How does a binder grip strands that expose aromatic and aliphatic side chains among polar and charged ones? It has to cover the greasy surface without stranding groups that would rather stay in water. That is the problem posed by this site on a two-component regulator propeller domain-containing protein from the Terrabacteria group, and our binder is a nanobody. Every structure here is computed, and every effect on binding is estimated from those models rather than measured.

The target, possibly one domain of the full protein: GLPVGHVTKFFKDSQGFLWVGSDNGLARFDGSNVVHYLTGNKDSVQTNGSFIHNILEDKKNNLWIFTNKSLCYYQRSLNKIHF

The starting nanobody: QVQLVETGGGLVQAGGSLRLSCAASGSGYRILVIGWFRQAPGKEREFVATILLDDGKIYYADSVKGRFTISRDNGKNMVYLQMHSLKPEDTAIYYCAAYAPSPDNPDSPTQYWGQGTQVTVSS

Computed backbone of the complex, before any changes:
């Protein structure tokens, strides 16, 4: 399901995904499926919660996620956030 | 490999100003993002500000918005954090971090951190 807690950012990327940032992680929604990142649960890449400050897409369509802990890069080919 | 060096920290009275610099050097990698983080004694590291070097997009944490300004030096991998209206709660070690995916392998990105510079704001 969608992230619980306070939503801090909505962002629709150039590939059509909706990204939902919150005070406890990040979710990606494609219209049917939700993938969670950087949450406090075991289904995410990082088990410690992260406050998502912003999500930005650069001119080359790379996604940058800014958290309380790190600058993060989203690797589209592996569906993985690097931090 | 990228190396980051922060300068400009020091002791300042509340209400004062400081300018931090982050110099990025190294071979083979284009720096795409530079940001500032800070860590006060006994606290977790927290985000301060960032700039995307590709298009100049900037983002600030709410706690510093309106008081701090991030900027870059054209033609160099130099990023500045101008701090105004400093408060005792801004006391921390300030770190710059940079992100540099290689041109040959953008899917294997590397994040680099400086050693930090101490900012102390006295009341």
């Amino acid at each position: 399901g969608l992230p619980v807690g306070h939503v801090t950012k909505f962002f629709k990327d150039s590939q059509g995904f909706l990204w939902v940032g919150s005070d406890n992680g990040l979710a990606r929604f494609d219209g049917s499926n939700v993938v969670h990142y950087l949450t406090g649960n075991k289904d995410s890449v990082q088990t410690n919660g992260s406050f998502i400050h912003n999500i930005l897409e650069d001119k080359k369509n790379n996604l940058w996620i800014f958290t309380n802990k790190s600058l993060c890069y989203y690797q589209r080919s592996l569906n993985k956030i690097h931090f | 490999q990228v190396q980051l060096v922060e300068t400009g920290g020091g002791l300042v009275q509340a209400g004062g100003s400081l300018r931090l610099s982050c110099a990025a050097s190294g071979s083979g990698y284009r720096i795409l993002v530079i940001g500032w983080f800070r860590q006060a004694p006994g606290k977790e590291r927290e985000f301060v500000a960032t700039i995307l070097l590709d298009d100049g997009k900037i983002y600030y944490a709410d706690s510093v918005k309106g008081r701090f300004t991030i900027s870059r030096d054209n033609g160099k991998n130099m990023v500045y954090l101008q701090m105004h209206s400093l408060k005792p709660e801004d006391t921390a070690i300030y770190y710059c971090a940079a992100y540099a995916p290689s041109p040959d392998n953008p899917d294997s990105p590397t994040q680099y951190w400086g050693q930090g510079t101490q900012v102390t704001v006295s009341s």

Numbering runs sequentially along each chain, with no antibody scheme. Each mutant is compared with its parent, the best design so far.

## Position 107

What does asparagine in place of Asp107 do in the binder's CDR3 loop?

Prediction: The mutant ranks about the same, and the parent stays. Aspartate only grazes the target's Gln75 and His82, and asparagine makes no steady contact, so this charge seems to matter little.

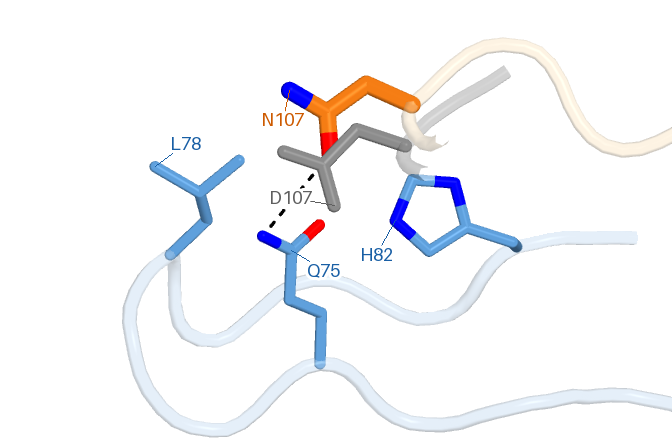
Asparagine (orange) in place of Asp107 (gray) near target Gln75, Leu78 and His82 (blue), with the parent overlaid on the mutant's pose. Here and below, any dashes link polar atoms that lie close in one sampled model; the discussion ignores those that don't recur across predictions.

## Position 97

How about leucine in place of Ala97, at the base of CDR3?

Prediction: It ranks worse and is dropped. Alanine brushes the target's Leu71. Leucine may be too bulky, but the mutant cannot be placed reliably on the target, so no contacts confirm this.

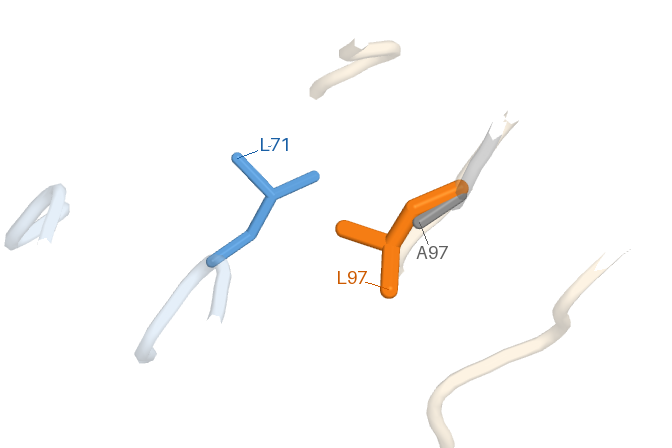
Leucine in place of Ala97, overlaid on the parent's pose beside target Leu71.

## Positions 58 and 109

What follows from threonine in place of Ile58 in CDR2, with tryptophan in place of Pro109 in CDR3?

Prediction: This pair is predicted to bind far worse and is discarded. In the parent, Ile58 has no steady target contact, while Pro109 rests on the target's His82. The mutant's pose is too uncertain to interpret, and we cannot blame either mutation alone.

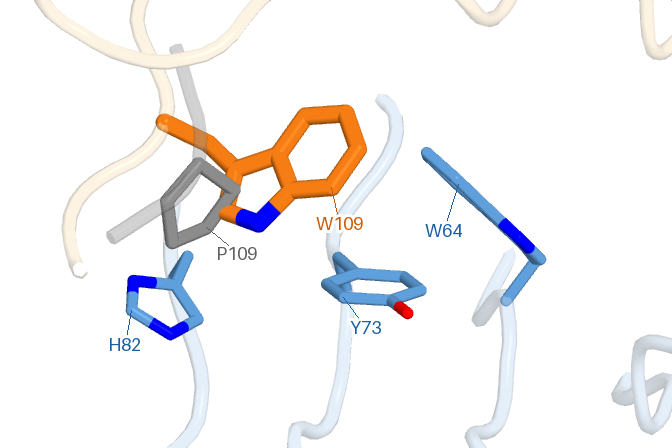
Tryptophan in place of Pro109, with target Trp64, Tyr73 and His82.

## Position 99

What happens with lysine in place of Tyr99 in CDR3?

Prediction: The mutant ranks better and becomes the parent. Tyrosine lies against the target's Trp64 and Tyr73. Lysine keeps the Trp64 contact, reaches target Leu71, and hydrogen-bonds to the target backbone at Leu71 and Phe83. A long, flexible chain may fit this spot more readily than a rigid ring. Nearby, binder Ser108 gains a hydrogen bond to target His82.

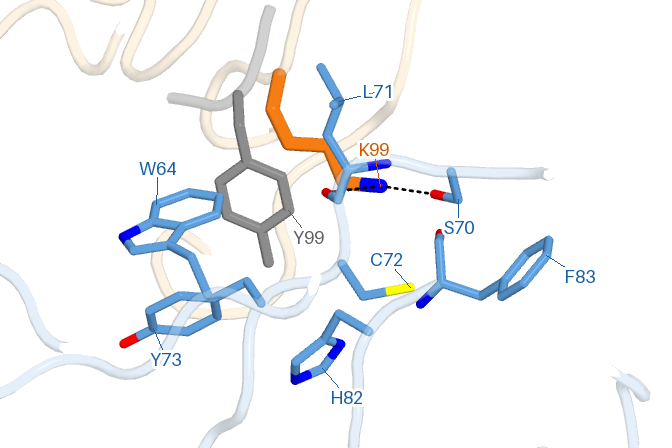
Lysine in place of Tyr99, with target Trp64, Leu71, Tyr73 and Phe83.

## Position 98

And histidine in place of Ala98, next door in CDR3?

Prediction: The mutation is predicted to be harmful, so alanine stays. Either residue only skims the target's Leu71, but binder Phe47 loses its contact with that leucine, and binder Tyr59 leaves target Phe66. The larger side chain may disturb the surrounding fit.

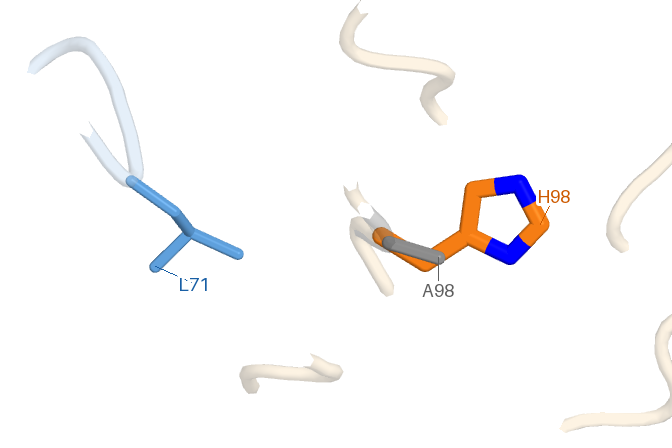
Histidine in place of Ala98, beside target Leu71.

## Positions 50 and 57

How does CDR2 respond to aspartate in place of Thr50 and arginine in place of Lys57?

Prediction: Together they rank far worse, and the parent stands. Aspartate, like threonine, sits against the target's Phe66, where burying a charge could be costly. Arginine touches target Leu56 but lacks lysine's hydrogen bond to the backbone of target Glu57. Binder Phe47 and Leu52 also lose hydrophobic contacts. This mutant cannot separate the two mutations' effects.

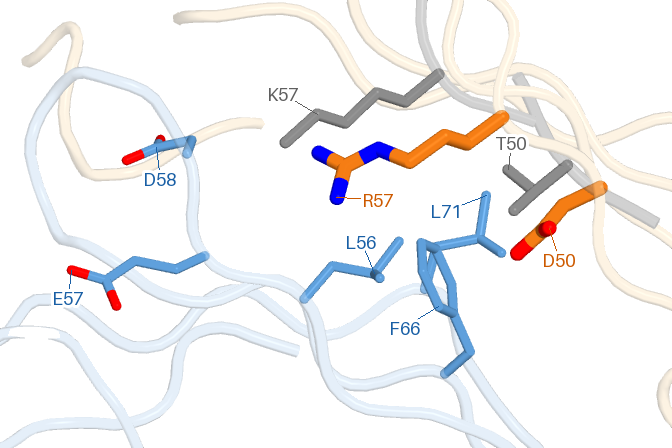
Aspartate in place of Thr50 and arginine in place of Lys57, with target Leu56, Glu57 and Phe66.

## Position 108

What would you expect from aspartate in place of Ser108 in CDR3?

Prediction: It is predicted to be harmless, with no gain, and is not kept. Both side chains touch the target's His82 and hydrogen-bond to it, apparently doing the same job.

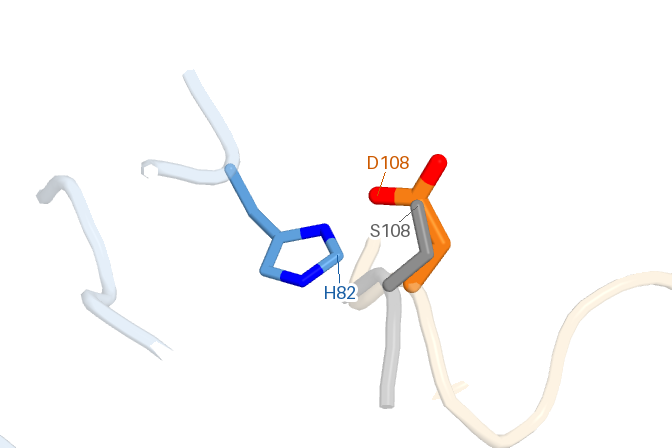
Aspartate in place of Ser108, beside target His82.

## Positions 55 and 107

What about tyrosine in place of Asp55 in CDR2, plus threonine in place of Asp107 in CDR3?

Prediction: The ranking hardly moves, and we keep the parent. Tyrosine still touches the target's Lys59 and adds its neighbour Asp58, but gives up aspartate's hydrogen bond to the Lys59 backbone. Binder Lys57 loses its backbone bond too, so gains and losses may cancel. Position 107 remains at the fringe.

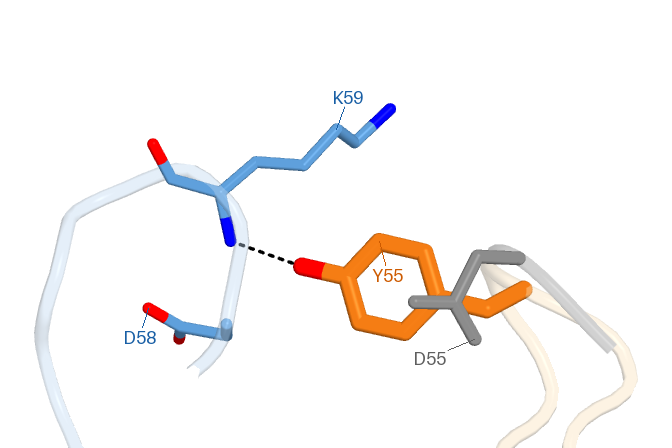
Tyrosine in place of Asp55, with target Asp58 and Lys59.

## Positions 107 and 109

How does CDR3 fare with asparagine in place of Asp107 and tyrosine in place of Pro109?

Prediction: This mutant is predicted to bind better, and both mutations carry forward. Asparagine turns a glancing contact with the target's Gln75 into a hydrogen bond. Tyrosine meets target Tyr73 and His82 as proline does, perhaps covering them better with its broad ring, although binder Ser108 loses its bond to His82. Asparagine alone is neutral in the starting design, which hints at a role for tyrosine without isolating it.

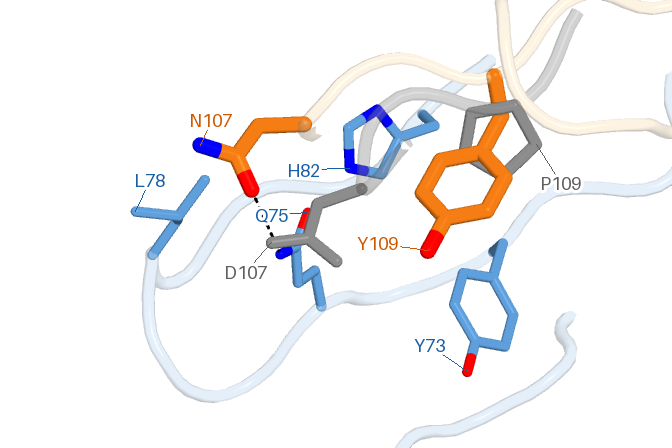
Asparagine in place of Asp107 and tyrosine in place of Pro109, with target Tyr73, Gln75 and His82.

## Positions 109 and 111

What if CDR3 carries tryptophan in place of Tyr109 and leucine in place of Gln111?

Prediction: The pair ranks about level with the parent and is set aside. Tryptophan keeps the contacts with target Tyr73 and His82. Leucine lies against target Ser70 and Leu71 without glutamine's hydrogen bonds to them, while binder Lys99 gains one to the His82 backbone. Preserved packing may be enough, or opposing effects may cancel.

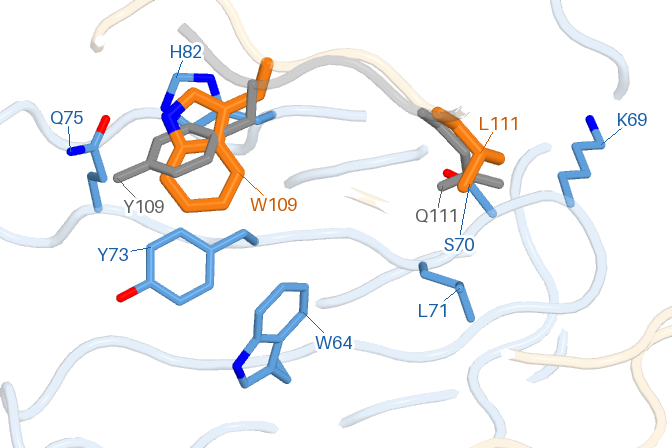
Tryptophan in place of Tyr109 and leucine in place of Gln111, with target Ser70, Leu71, Tyr73 and His82.

## Positions 32 and 98

What comes of valine in place of Leu32 in CDR1, with phenylalanine in place of Ala98 in CDR3?

Prediction: The mutant ranks far worse, and neither mutation is kept. Valine still meets the target's Trp64, and phenylalanine engages target Leu71 as little as alanine does. Binder Tyr59 and Tyr109 lose target Phe66 and His82, respectively. Bulk at 98 is again a suspect, though valine may contribute.

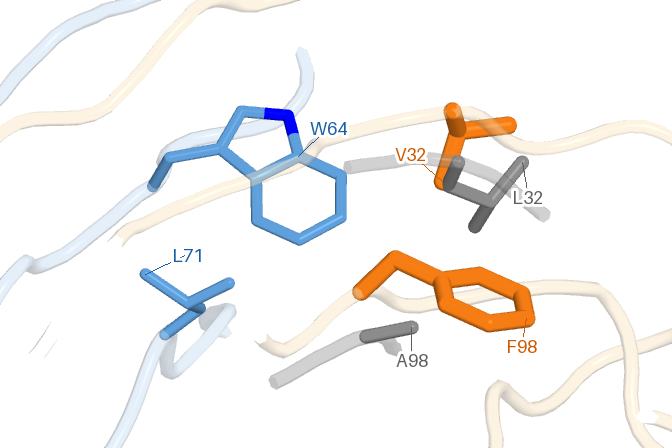
Valine in place of Leu32 and phenylalanine in place of Ala98, with target Trp64 and Leu71.

## Position 59

How does histidine in place of Tyr59 compare in CDR2?

Prediction: Modelled binding is about the same, so tyrosine stays. Histidine keeps the contacts with target Asn54 and Phe66, adds target His53, and hydrogen-bonds to Asn54. The contacts do not explain why these additions bring no gain.

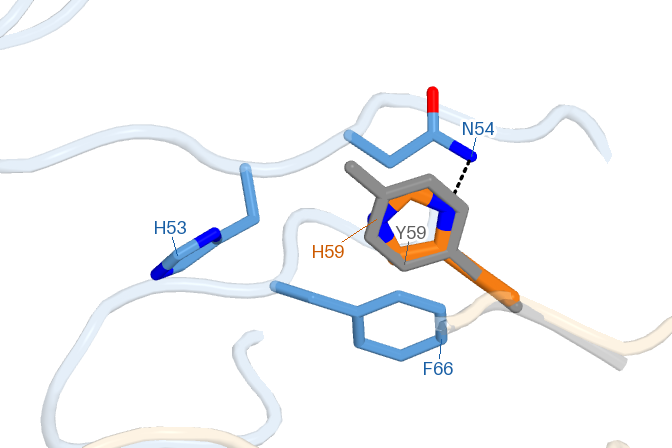
Histidine in place of Tyr59, with target His53, Asn54 and Phe66.

## Position 109

What is the effect of aspartate in place of Tyr109 in CDR3?

Prediction: It is predicted to be harmful and is dropped. Aspartate holds on to the target's His82 but loses Tyr73. A short, charged side chain is probably a poor substitute for a ring against this aromatic surface.

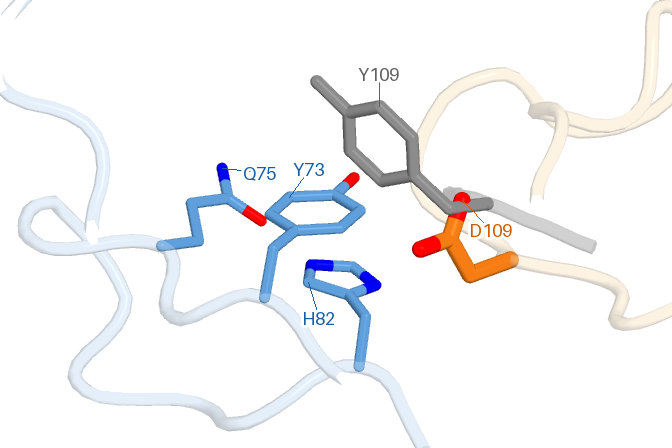
Aspartate in place of Tyr109, with target Tyr73, Gln75 and His82.

## Position 99 again

Where does methionine in place of Lys99 leave us?

Prediction: This CDR3 mutant ranks about the same, and lysine remains. Methionine forfeits the hydrogen bonds to the target backbone but nestles against target Trp64, His82 and Phe83. The positive charge therefore looks dispensable, and the long, flexible shape the two share may be what counts.

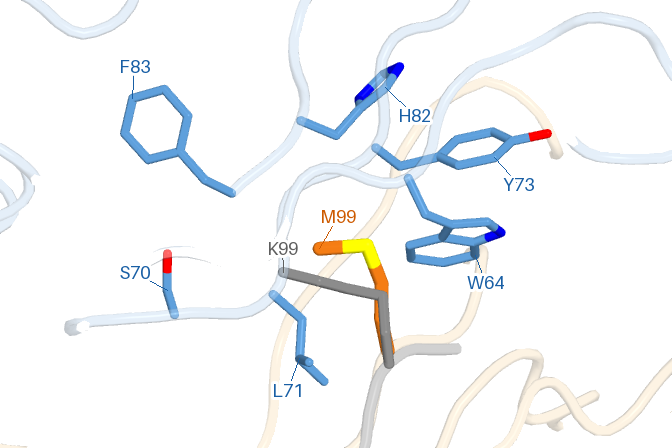
Methionine in place of Lys99, with target Trp64, Leu71, His82 and Phe83.

## Position 57

What does arginine in place of Lys57 do by itself in CDR2?

Prediction: It is predicted to be helpful and gives us a new parent. Both residues hydrogen-bond to the backbone of the target's Glu57. Elsewhere, binder Val33 gains target Phe66 while binder Tyr59 loses it, so the contacts offer no clear explanation. The result does point to aspartate at 50 as the likely problem in the earlier pair, although that parent differs.

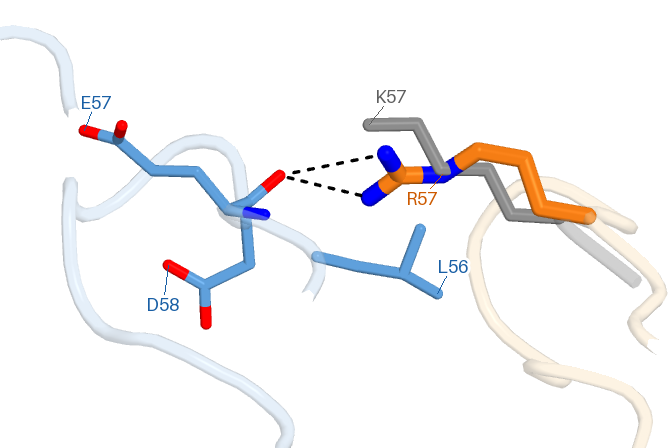
Arginine in place of Lys57, with target Leu56, Glu57 and Asp58.

## Position 33

What about asparagine in place of Val33 in CDR1?

Prediction: The mutant is predicted to bind far worse, so valine stays. Valine spans the target's Trp64, Phe66 and Leu71, whereas asparagine retains only Trp64. The binder's framework residues Phe37 and Phe47 lose contacts too. An amide here probably sheds water without finding hydrogen-bond partners in return.

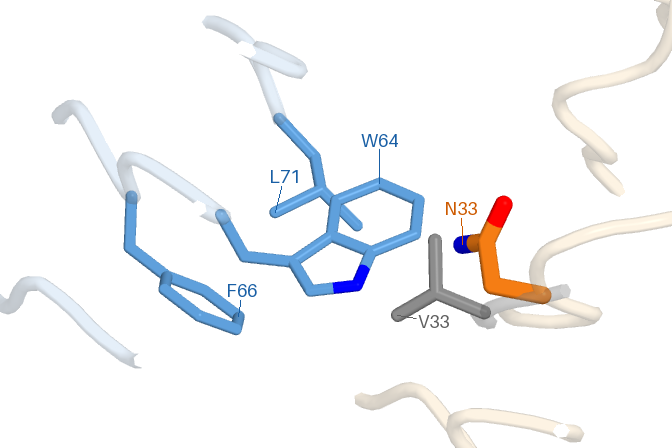
Asparagine in place of Val33, with target Trp64, Phe66 and Leu71.

## What does this target want?

The best design overall has arginine in place of Lys57, lysine in place of Tyr99, asparagine in place of Asp107 and tyrosine in place of Pro109. It ranks far better than the start, and its interface is predicted with moderate confidence.

Its sequence: QVQLVETGGGLVQAGGSLRLSCAASGSGYRILVIGWFRQAPGKEREFVATILLDDGRIYYADSVKGRFTISRDNGKNMVYLQMHSLKPEDTAIYYCAAKAPSPDNPNSYTQYWGQGTQVTVSS

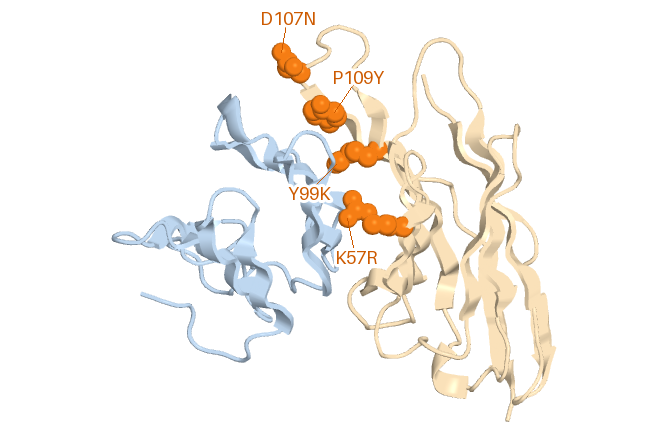
The final complex, with the target pale blue, the binder pale orange and the side chains that differ from the start as orange spheres.

The predictions favor an uncharged, largely hydrophobic cover for the target's Trp64, Phe66 and Leu71. Binder Val33 sits at its centre, with Leu32, Phe37, Phe47, Thr50 and Leu52 around it.

Beside that core, they favor a long, flexible lysine or methionine at binder position 99, and an aromatic ring at 109 against target Tyr73 and His82, with the gain seen for tyrosine paired with Asn107. Arginine is preferred at 57, facing the target backbone, and either tyrosine or histidine serves at 59.

They disfavor a polar amide at 33, aspartate at 109 and probably at 50, and bulky replacements for the alanines at 97 and 98. An extra hydrogen bond alone does not assure better predicted binding, so keep the hydrophobic cover intact first.